# Mutating a nanobody against a Bradyrhizobium DUF6894 protein

The target is a DUF6894 domain-containing protein from an unclassified Bradyrhizobium.

Target sequence, possibly a single domain of the protein: MPRYSFHLNRNDKAALDIAGLTFLDHQAAWEEATMACGEMIRTIDGHLQPGAGWRMEVTDEAGKLIYRLRFIAESFE

Starting nanobody, numbered sequentially along the chain: QVQLQESGGGLVQTGGSLRLSCKASGRKFKKLFTAWSRQAPGKQREFVASIFRSGEHQYYSGSVKGRFTVSRDNAKETVYLQMNDLKPEDSAVYYCAALPLEGDPDDEDADNYWGRGTQVTVSS

A model of the two together, with the target as the first chain:
Amino acid sequence: MPRYSFHLNRNDKAALDIAGLTFLDHQAAWEEATMACGEMIRTIDGHLQPGAGWRMEVTDEAGKLIYRLRFIAESFE
Amino acid sequence: QVQLQESGGGLVQTGGSLRLSCKASGRKFKKLFTAWSRQAPGKQREFVASIFRSGEHQYYSGSVKGRFTVSRDNAKETVYLQMNDLKPEDSAVYYCAALPLEGDPDDEDADNYWGRGTQVTVSS
Repeated sequence: MPRYSFHLNRNDKAALDIAGLTFLDHQAAWEEATMACGEMIRTIDGHLQPGAGWRMEVTDEAGKLIYRLRFIAESFE
Repeated sequence: QVQLQESGGGLVQTGGSLRLSCKASGRKFKKLFTAWSRQAPGKQREFVASIFRSGEHQYYSGSVKGRFTVSRDNAKETVYLQMNDLKPEDSAVYYCAALPLEGDPDDEDADNYWGRGTQVTVSS
């Protein structure tokens, strides 16, 4: 099965790499990355500050970026 | 602030089992994403397993999937790594890492926290 990595970035800083995950294909990796992002938001539990952001990036075994998910909090005043 | 204390390493025969513990302390334990990594001599540190606060999602590298189980006890502020069917290539220093997921830009503890590591040696 192909290998993928999830790269977690907080406020544009590399936070944690989850490497060597195996999924059937790109679509399976995408689905898991979206579920992982849901868990991140739930774990923040309403404490996300405006101006903060998270980015989840998915790369294949060669290191090619295939997906990016971003969360951006902004306030307007 | 979070402090991590790893335990449970040691010497074991091929096919044996070990259970590693990572005790975290600090106000933010329930907000932490935690991971196990390992580093063998002469190799780069590699991801092993991770778990979210809920315990509903666990991730494993392909090299350990099916043999290792990560779990979390929020009441004890502890993350475990159960390692079964151990092989010589599993020999490494195992590190616990924690990532606070709160998005406070002024938080001085925004970086990952790492433990000192625990040695696992699997003999043939």

Every structure and every effect on binding described here is a computed prediction, not a laboratory measurement.

## F33I and F52L

When introduced into this binder, F33I and F52L have no appreciable effect on predicted binding, so the starting design remains the current lead. In CDR1, F33 rests against target L16 and I18, whereas I33 meets target M40. In CDR2, L52 keeps the phenylalanine's contacts with target A36 and E39 but gives up M40. Binder Y59 picks up target I18, while binder L99 and L101 lose target W54. The hydrophobic contacts seem to be redistributed without net gain.

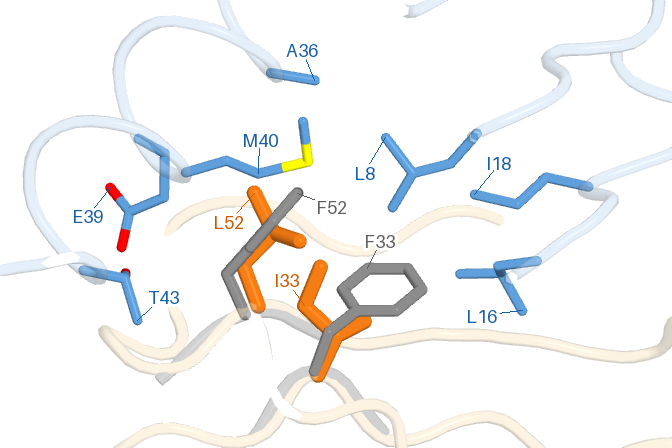
F33I and F52L near target L16, I18, A36, E39 and M40, with old side chains in gray, new ones in orange and target residues in blue. Throughout, dashed lines are the polar contacts of just the one model drawn; only those that persist from model to model count as bonds in the text.

## H57W

The H57W mutant is predicted to bind less strongly than the current lead and is set aside. H57, in CDR2, lies against M35 and E39 on a target helix. With tryptophan there, the binder cannot be placed reliably, so there are no new contacts to read. The double ring may be too bulky for this spot.

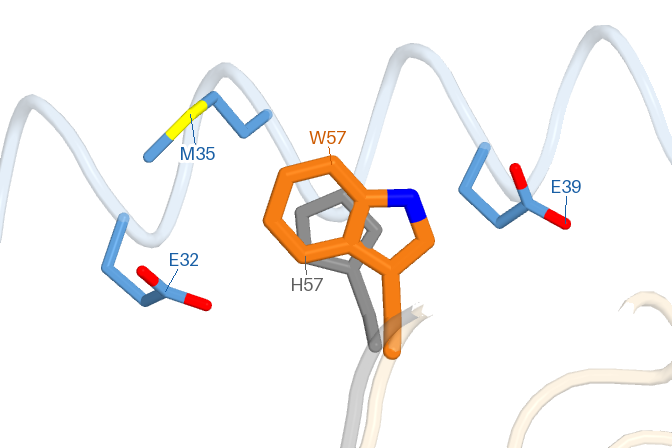
H57W beside target E32, M35 and E39.

## P105I

Predicted affinity goes up for the P105I mutant, which becomes the current lead. P105, in CDR3, only grazes target N11 and Q49, and I105 finds no consistent partner. Elsewhere, binder L32 gains target T43 and I44, and binder H57 hydrogen-bonds to target E39, although binder F52 and L101 lose some contacts. Removing proline's backbone constraint may let the loop settle differently, but the contacts at position 105 do not explain the gain.

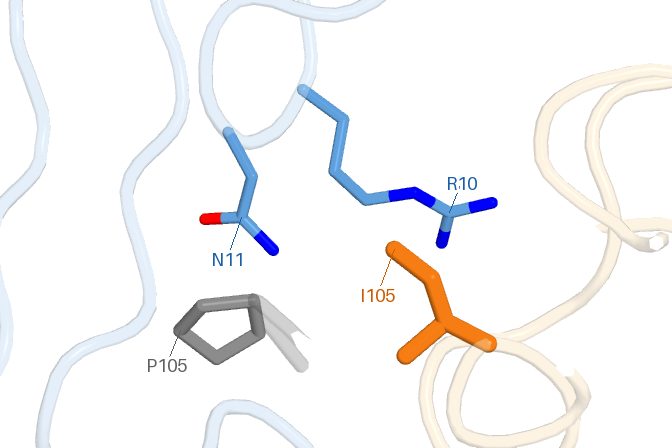
P105I near target R10 and N11, with the old binder laid onto the new pose.

## P100E and D111W

The predicted effect of P100E with D111W is negative, and neither is kept. In the current lead's CDR3, the backbone of P100 hydrogen-bonds to target R10, and D111 sits against target K13. The mutant yields no trustworthy arrangement of the complex. Replacing a small acid beside a lysine with a large aromatic group could be costly, though the two mutations cannot be judged separately.

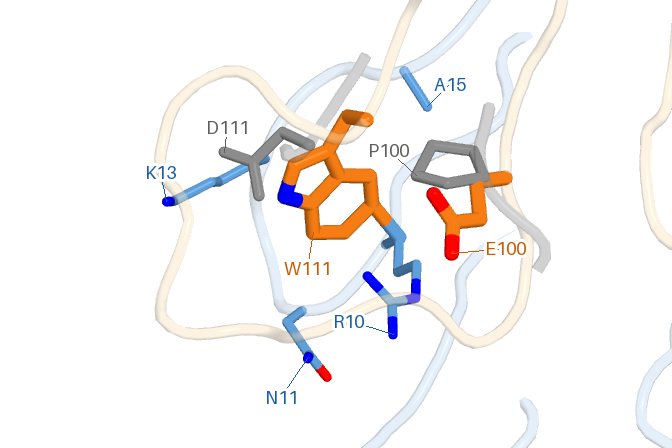
P100E and D111W with target R10, N11, K13 and A15.

## H57L and L101T

Together, H57L and L101T are expected to favor complex formation, and both are carried forward. L57 stays against target E39 but cannot form the histidine's hydrogen bond. In CDR3, L101 only skims target R10, T43 and I44 in the current lead, while the smaller T101 settles against target H47.

Binder F33 also gains target M40, and binder S50 and S54 form hydrogen bonds to the target's I18 backbone and R42, respectively. These additions may outweigh the contacts lost by binder R53, Y59 and E102, but neither mutation can take the credit alone.

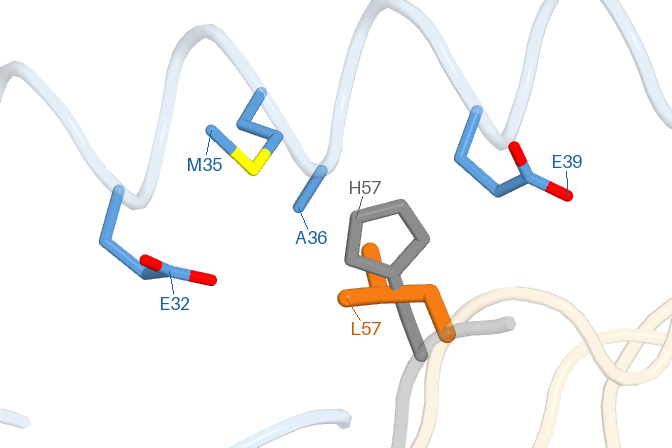
H57L beside target E32, M35, A36 and E39.

## E56M and E102M

Introducing E56M and E102M severely impairs predicted binding, so the current lead stands. E56 in CDR2 lies at the fringe of target E39 and R42, and E102 in CDR3 leans on target R10 and Q49. With both methionines, no dependable binding geometry emerges. Each mutation removes a negative charge near a target arginine, so lost electrostatic attraction is a plausible cause.

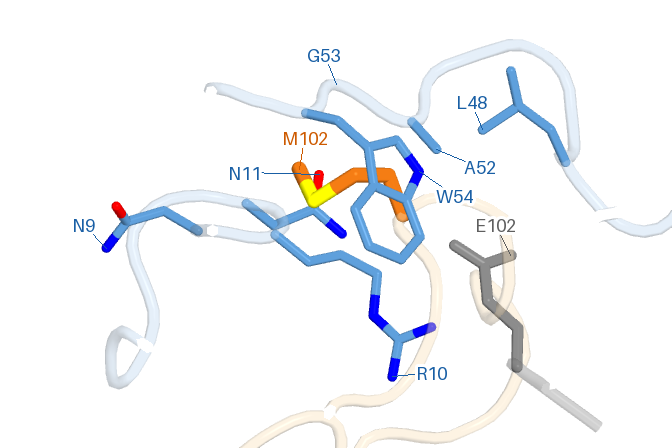
E102M near target R10, N11, L48 and W54, with the mutant laid onto the earlier design's pose.

## F52M

In the prediction, the F52M mutant seems to bind far less strongly than the current lead, and it is dropped. The ring of binder F52 presses against target E39 and M40, and without it the binder's placement becomes uncertain. Here a single mutation accounts for the loss. Methionine is also hydrophobic, which suggests that the flat, rigid shape of phenylalanine matters against this helix. Leucine is tolerated earlier alongside F33I, however, so a ring is not required in every setting.

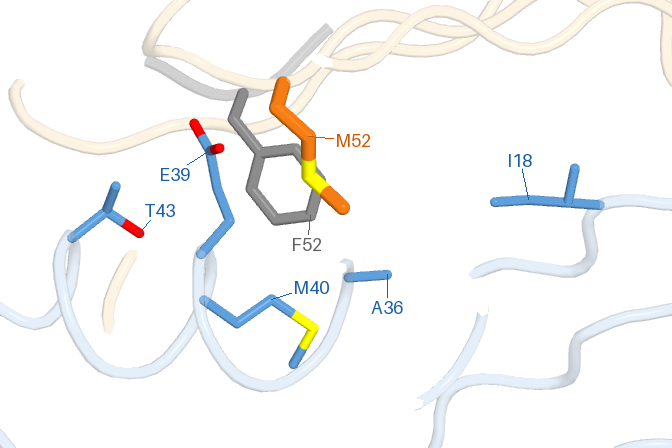
F52M among target I18, A36, E39, M40 and T43.

## K30T and E56Q

With K30T and E56Q, predicted affinity falls sharply, and the mutant is discarded. K30 in CDR1 brushes target H47, and binder E56 is only marginally in touch with target E39 and R42. Such light contacts do not explain the loss, and the mutant complex is too uncertain to inspect. Glutamine keeps glutamate's shape without its charge, hinting again that the charge at position 56 helps, but K30T could equally be responsible.

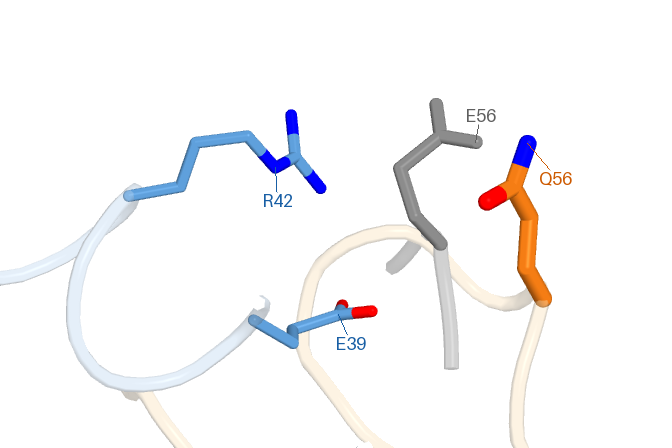
E56Q beside target E39 and R42.

## F33I, R53P and T101L

The combined effect of F33I, R53P and T101L on modelled binding is positive, making this mutant the current lead. I33 keeps target L16 and M40 while releasing I18. In CDR2, P53 sits against target T43, which the arginine hardly reaches. The restored L101 trades threonine's contact with target H47 for M40, T43 and W54, a largely nonpolar patch that suits leucine.

The whole binder shifts, bringing its K31 against target T43 with a hydrogen bond to that residue's backbone, while binder S50 and S54 lose their bonds to target I18 and R42. Position 101 has now changed in both directions within improved mutants, so its value probably depends on the accompanying mutations.

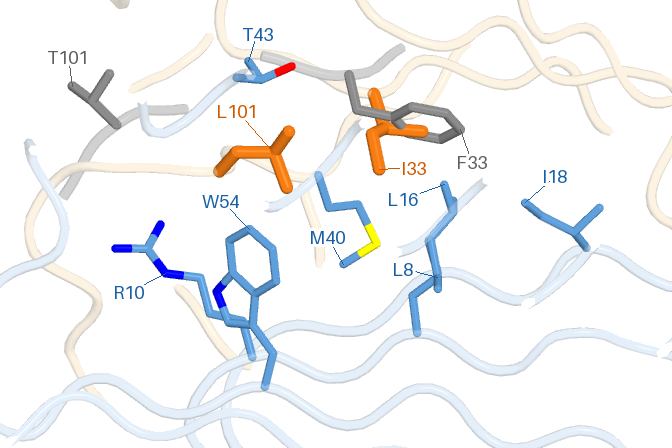
F33I and T101L with target L16, I18, M40, T43 and W54.

## L101I and I105L

L101I and I105L are predicted to leave complex formation essentially unaffected and are not adopted. I101 retains target M40, T43 and W54, adding I44 and a backbone hydrogen bond to W54. L105 reaches target R10, where I105 has no regular partner, but binder K31 loses its packing against target T43. Swapping these similar hydrophobic side chains shows that added contacts need not raise predicted affinity.

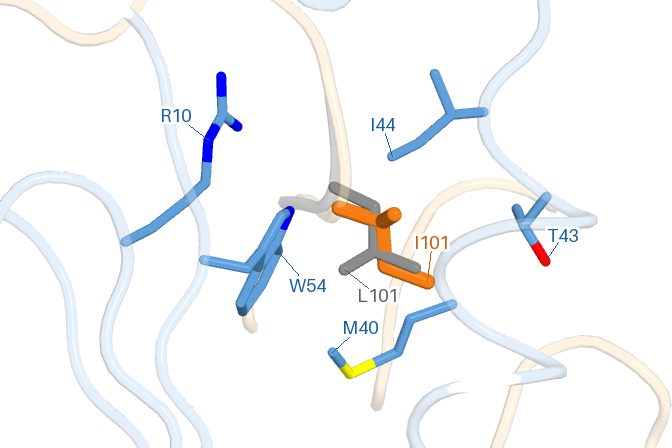
L101I among target R10, M40, T43, I44 and W54.

## I105P

When introduced into this binder, I105P has no clear effect on computed binding, and I105 stays. The proline touches target N11, which the isoleucine does not, while the backbone of binder E102 loses its hydrogen bond to target R10. Undoing a previously helpful mutation now costs little, perhaps because the intervening changes have altered how CDR3 sits.

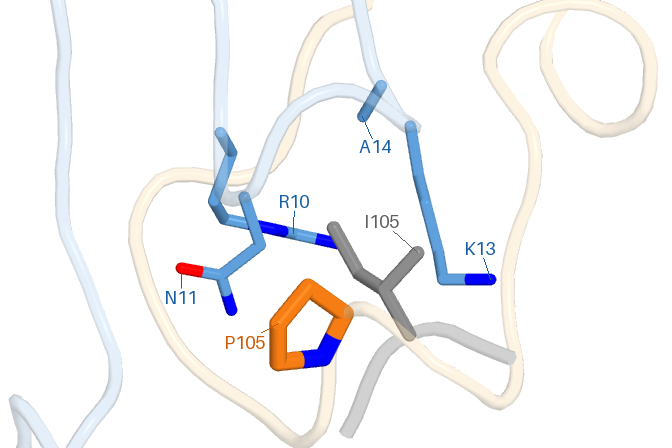
I105P near target R10, N11, K13 and A14.

## N112L

The N112L mutant is predicted to bind more strongly than the current lead and replaces it. N112, late in CDR3, hydrogen-bonds to the backbone of target A15, whereas leucine lies against the neighboring L16 on a target strand. Covering that nonpolar side chain may be worth more than a hydrogen bond that water could also supply. Binder I33 and A35 lose target L16, but binder R27 no longer sits close to the like-charged target R10, which may also help.

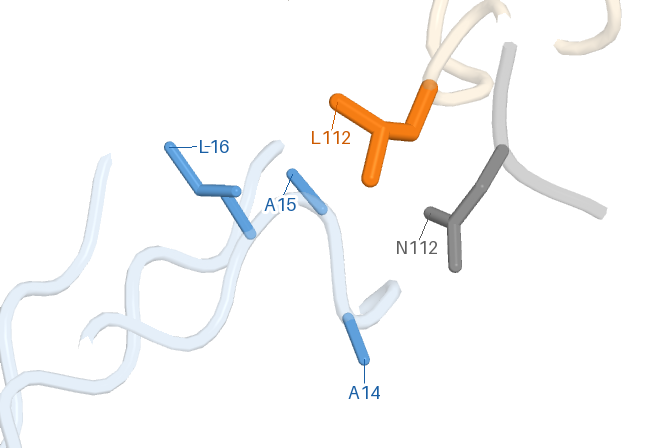
N112L beside target A14, A15 and L16.

## F52Q and I105H

Predicted affinity goes down with F52Q and I105H, and both are left behind. Binder F52 spans target I18, A36, E39 and M40, while Q52 holds only E39. At position 105, a faint touch on target Q49 disappears. Binder I33 gains target M40 and binder Y59 gains target A36, apparently without compensating. A polar amide is probably a poor cover for the surface under F52, although I105H may contribute to the loss.

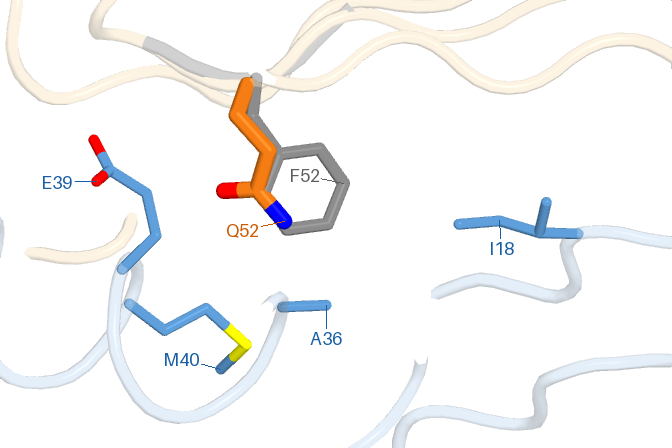
F52Q among target I18, A36, E39 and M40.

## D111E

The effect of D111E on predicted binding is neutral, so the aspartate remains. Binder D111 forms a salt bridge with target K13, whereas the longer glutamate makes no lasting contact. This particular bridge appears dispensable, perhaps because pairing charges gains little over leaving them in water. The mutant is still acidic, so it does not test whether the charge itself matters.

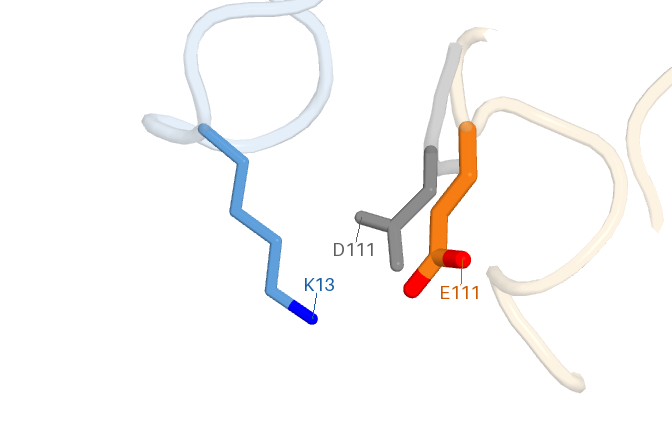
D111E beside target K13.

## P100D and E102V

According to the prediction, P100D with E102V likely favors complex formation, and the pair joins the current lead. P100 lightly touches target R10 and W54, and D100 only grazes W54. E102 skirts target R10 and H47, while the compact, nonpolar V102 rests against H47.

Binder I33 regains target L16 and M40, binder L99 exchanges target A15 for L8, and binder F52 loses target M40. The pair moves a negative charge along CDR3 without changing the net charge, which may improve packing while preserving attraction to target R10. The individual contributions are unresolved.

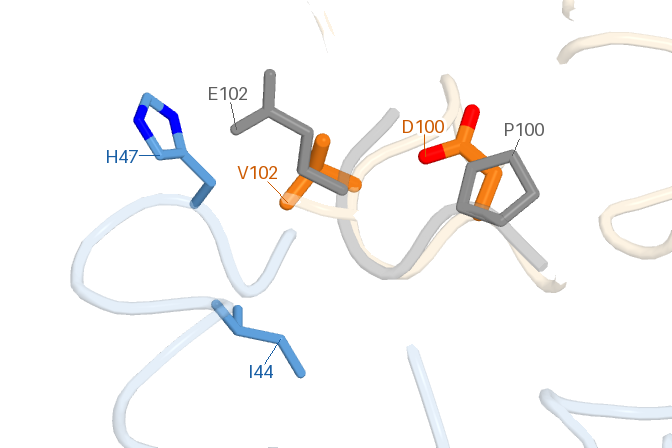
P100D and E102V with target I44 and H47.

## L57G

Introducing L57G makes no real difference to modelled binding, and leucine is retained. Binder L57 covers target M35, A36 and E39, whereas glycine offers only a backbone hydrogen bond to E39. Binder L101 also loses target M40. Since removing the side chain is tolerated and the earlier tryptophan is not, avoiding excess bulk may matter more here than packing.

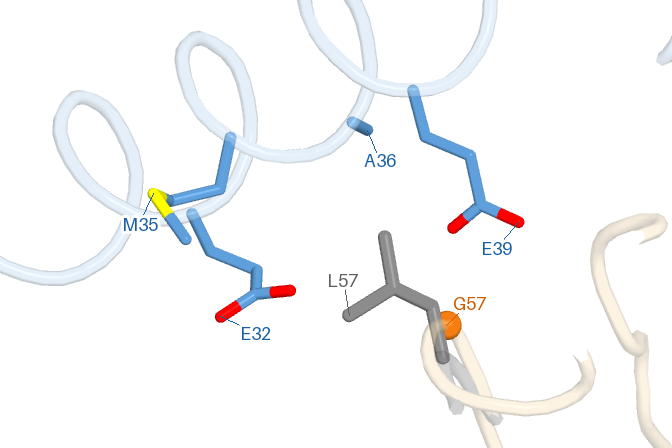
L57G beside target E32, M35, A36 and E39.

## S54G and D104E

The mutant carrying S54G and D104E is expected to bind about as strongly as the current lead, which stays in place. In CDR2, G54 loses serine's side-chain hydrogen bond to target E39 but preserves the backbone one. In CDR3, D104 hovers near target R10, K13 and Q49, while E104 makes a backbone hydrogen bond to R10. The changes may offset each other, or both may be unimportant.

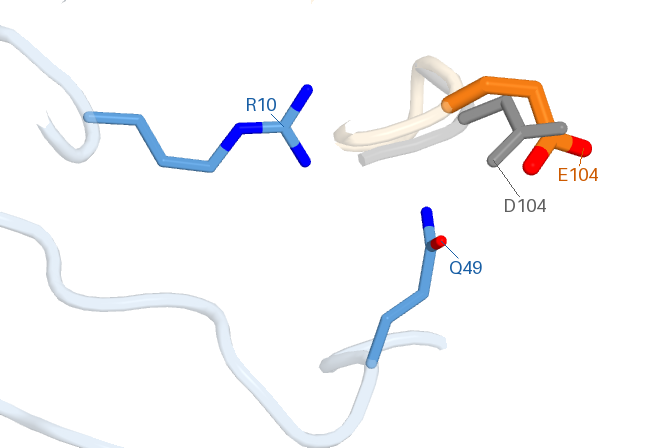
D104E near target R10 and Q49.

## K30S, S54I and L101I

Predicted affinity drops steeply with K30S, S54I and L101I, and none is kept. Position 30 just brushes target T43 either way. I54 keeps the backbone bond to target E39 but replaces the hydroxyl's hydrogen bond with nonpolar bulk against target E39 and R42. I101 holds target M40 and T43, loses W54 and gains a backbone bond to R10. Binder G103 loses its bond to target Q49, and binder D111 its packing against target K13.

Because L101I is tolerated in an earlier mutant, suspicion falls on I54 crowding charged residues, which glycine would not do. Still, both mutants that replace K30 fare badly, so the cause remains open.

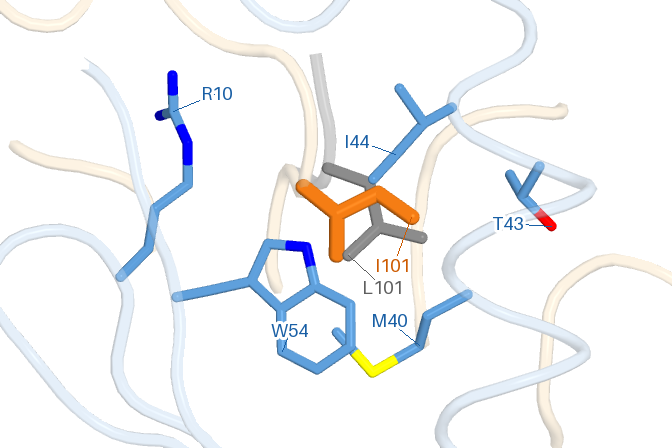
L101I with target R10, M40, T43, I44 and W54.

## Y59W

The computed effect of Y59W on binding is neutral, and tyrosine stays. In CDR2, either aromatic residue lies against target F6, I18, L21 and E32 and hydrogen-bonds to E32. Tryptophan also reaches target A36, and binder V102 gains target I44, but binder S50 and F52 lose target I18 and binder I33 loses target L16. Both side chains combine a ring with a hydrogen-bond donor, which may be why they serve equally well.

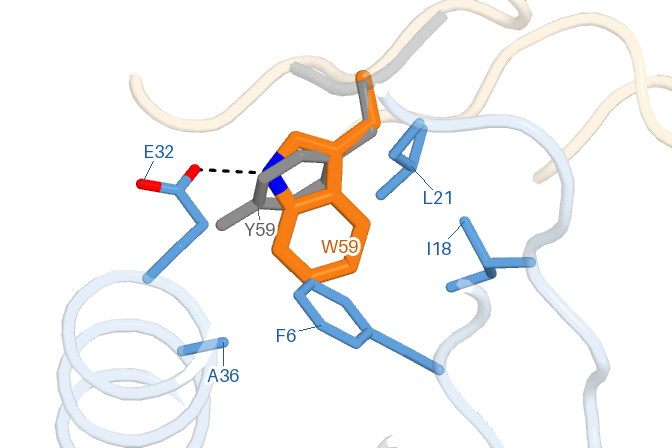
Y59W among target F6, I18, L21, E32 and A36.

## The design with F33I, R53P, H57L, P100D, E102V, P105I and N112L

The best design overall is the lead established by P100D and E102V, with position 101 back at its original leucine. It is predicted to bind far better than the starting nanobody, and its interface is modelled with confidence.

Final sequence: QVQLQESGGGLVQTGGSLRLSCKASGRKFKKLITAWSRQAPGKQREFVASIFPSGELQYYSGSVKGRFTVSRDNAKETVYLQMNDLKPEDSAVYYCAALDLVGDIDDEDADLYWGRGTQVTVSS

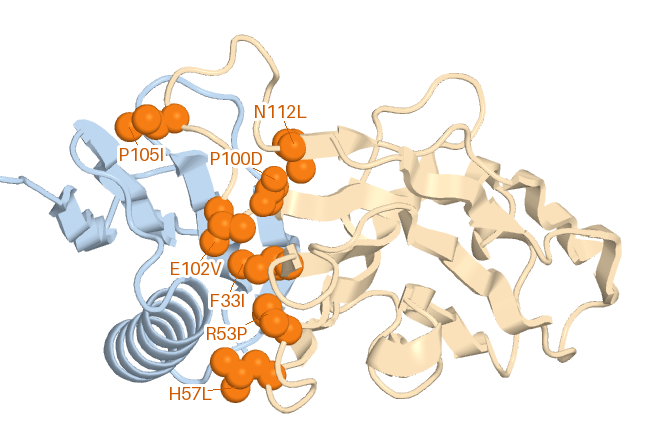
The whole final complex, with the target in pale blue, the binder in pale orange and side chains that differ from the start as orange spheres.

## What this target wants from a binder

The predictions favor hydrophobic coverage across the target's strands and helix. Phenylalanine at binder position 52 bridges target I18, A36 and E39, and an aromatic hydrogen-bond donor at 59 covers target F6, I18 and L21 while bonding to E32. Aliphatic binder residues I33, L99, L101 and L112 together cover target L8, L16, M40, T43 and W54, with L112 supported by a single mutation. Binder P53 and V102 add compact contacts at target T43 and H47, though each arrives with other changes. In the framework, binder F47 on target I18 and A19, and G62 bonded to target G20, persist but are untested.

Around this core, the predictions favor a small residue at binder position 54, beside target E39, and are consistent with keeping CDR3 acidic near target R10 and K13. Binder position 57 accepts leucine or glycine, and the preference at 105 depends on context.

The clearest things to avoid in the binder are methionine at 52 and tryptophan at 57. Combined mutants also caution against glutamine at 52, bulky nonpolar residues at 54 or 111, and replacing K30 or E56, even though those two residues make little contact with the target.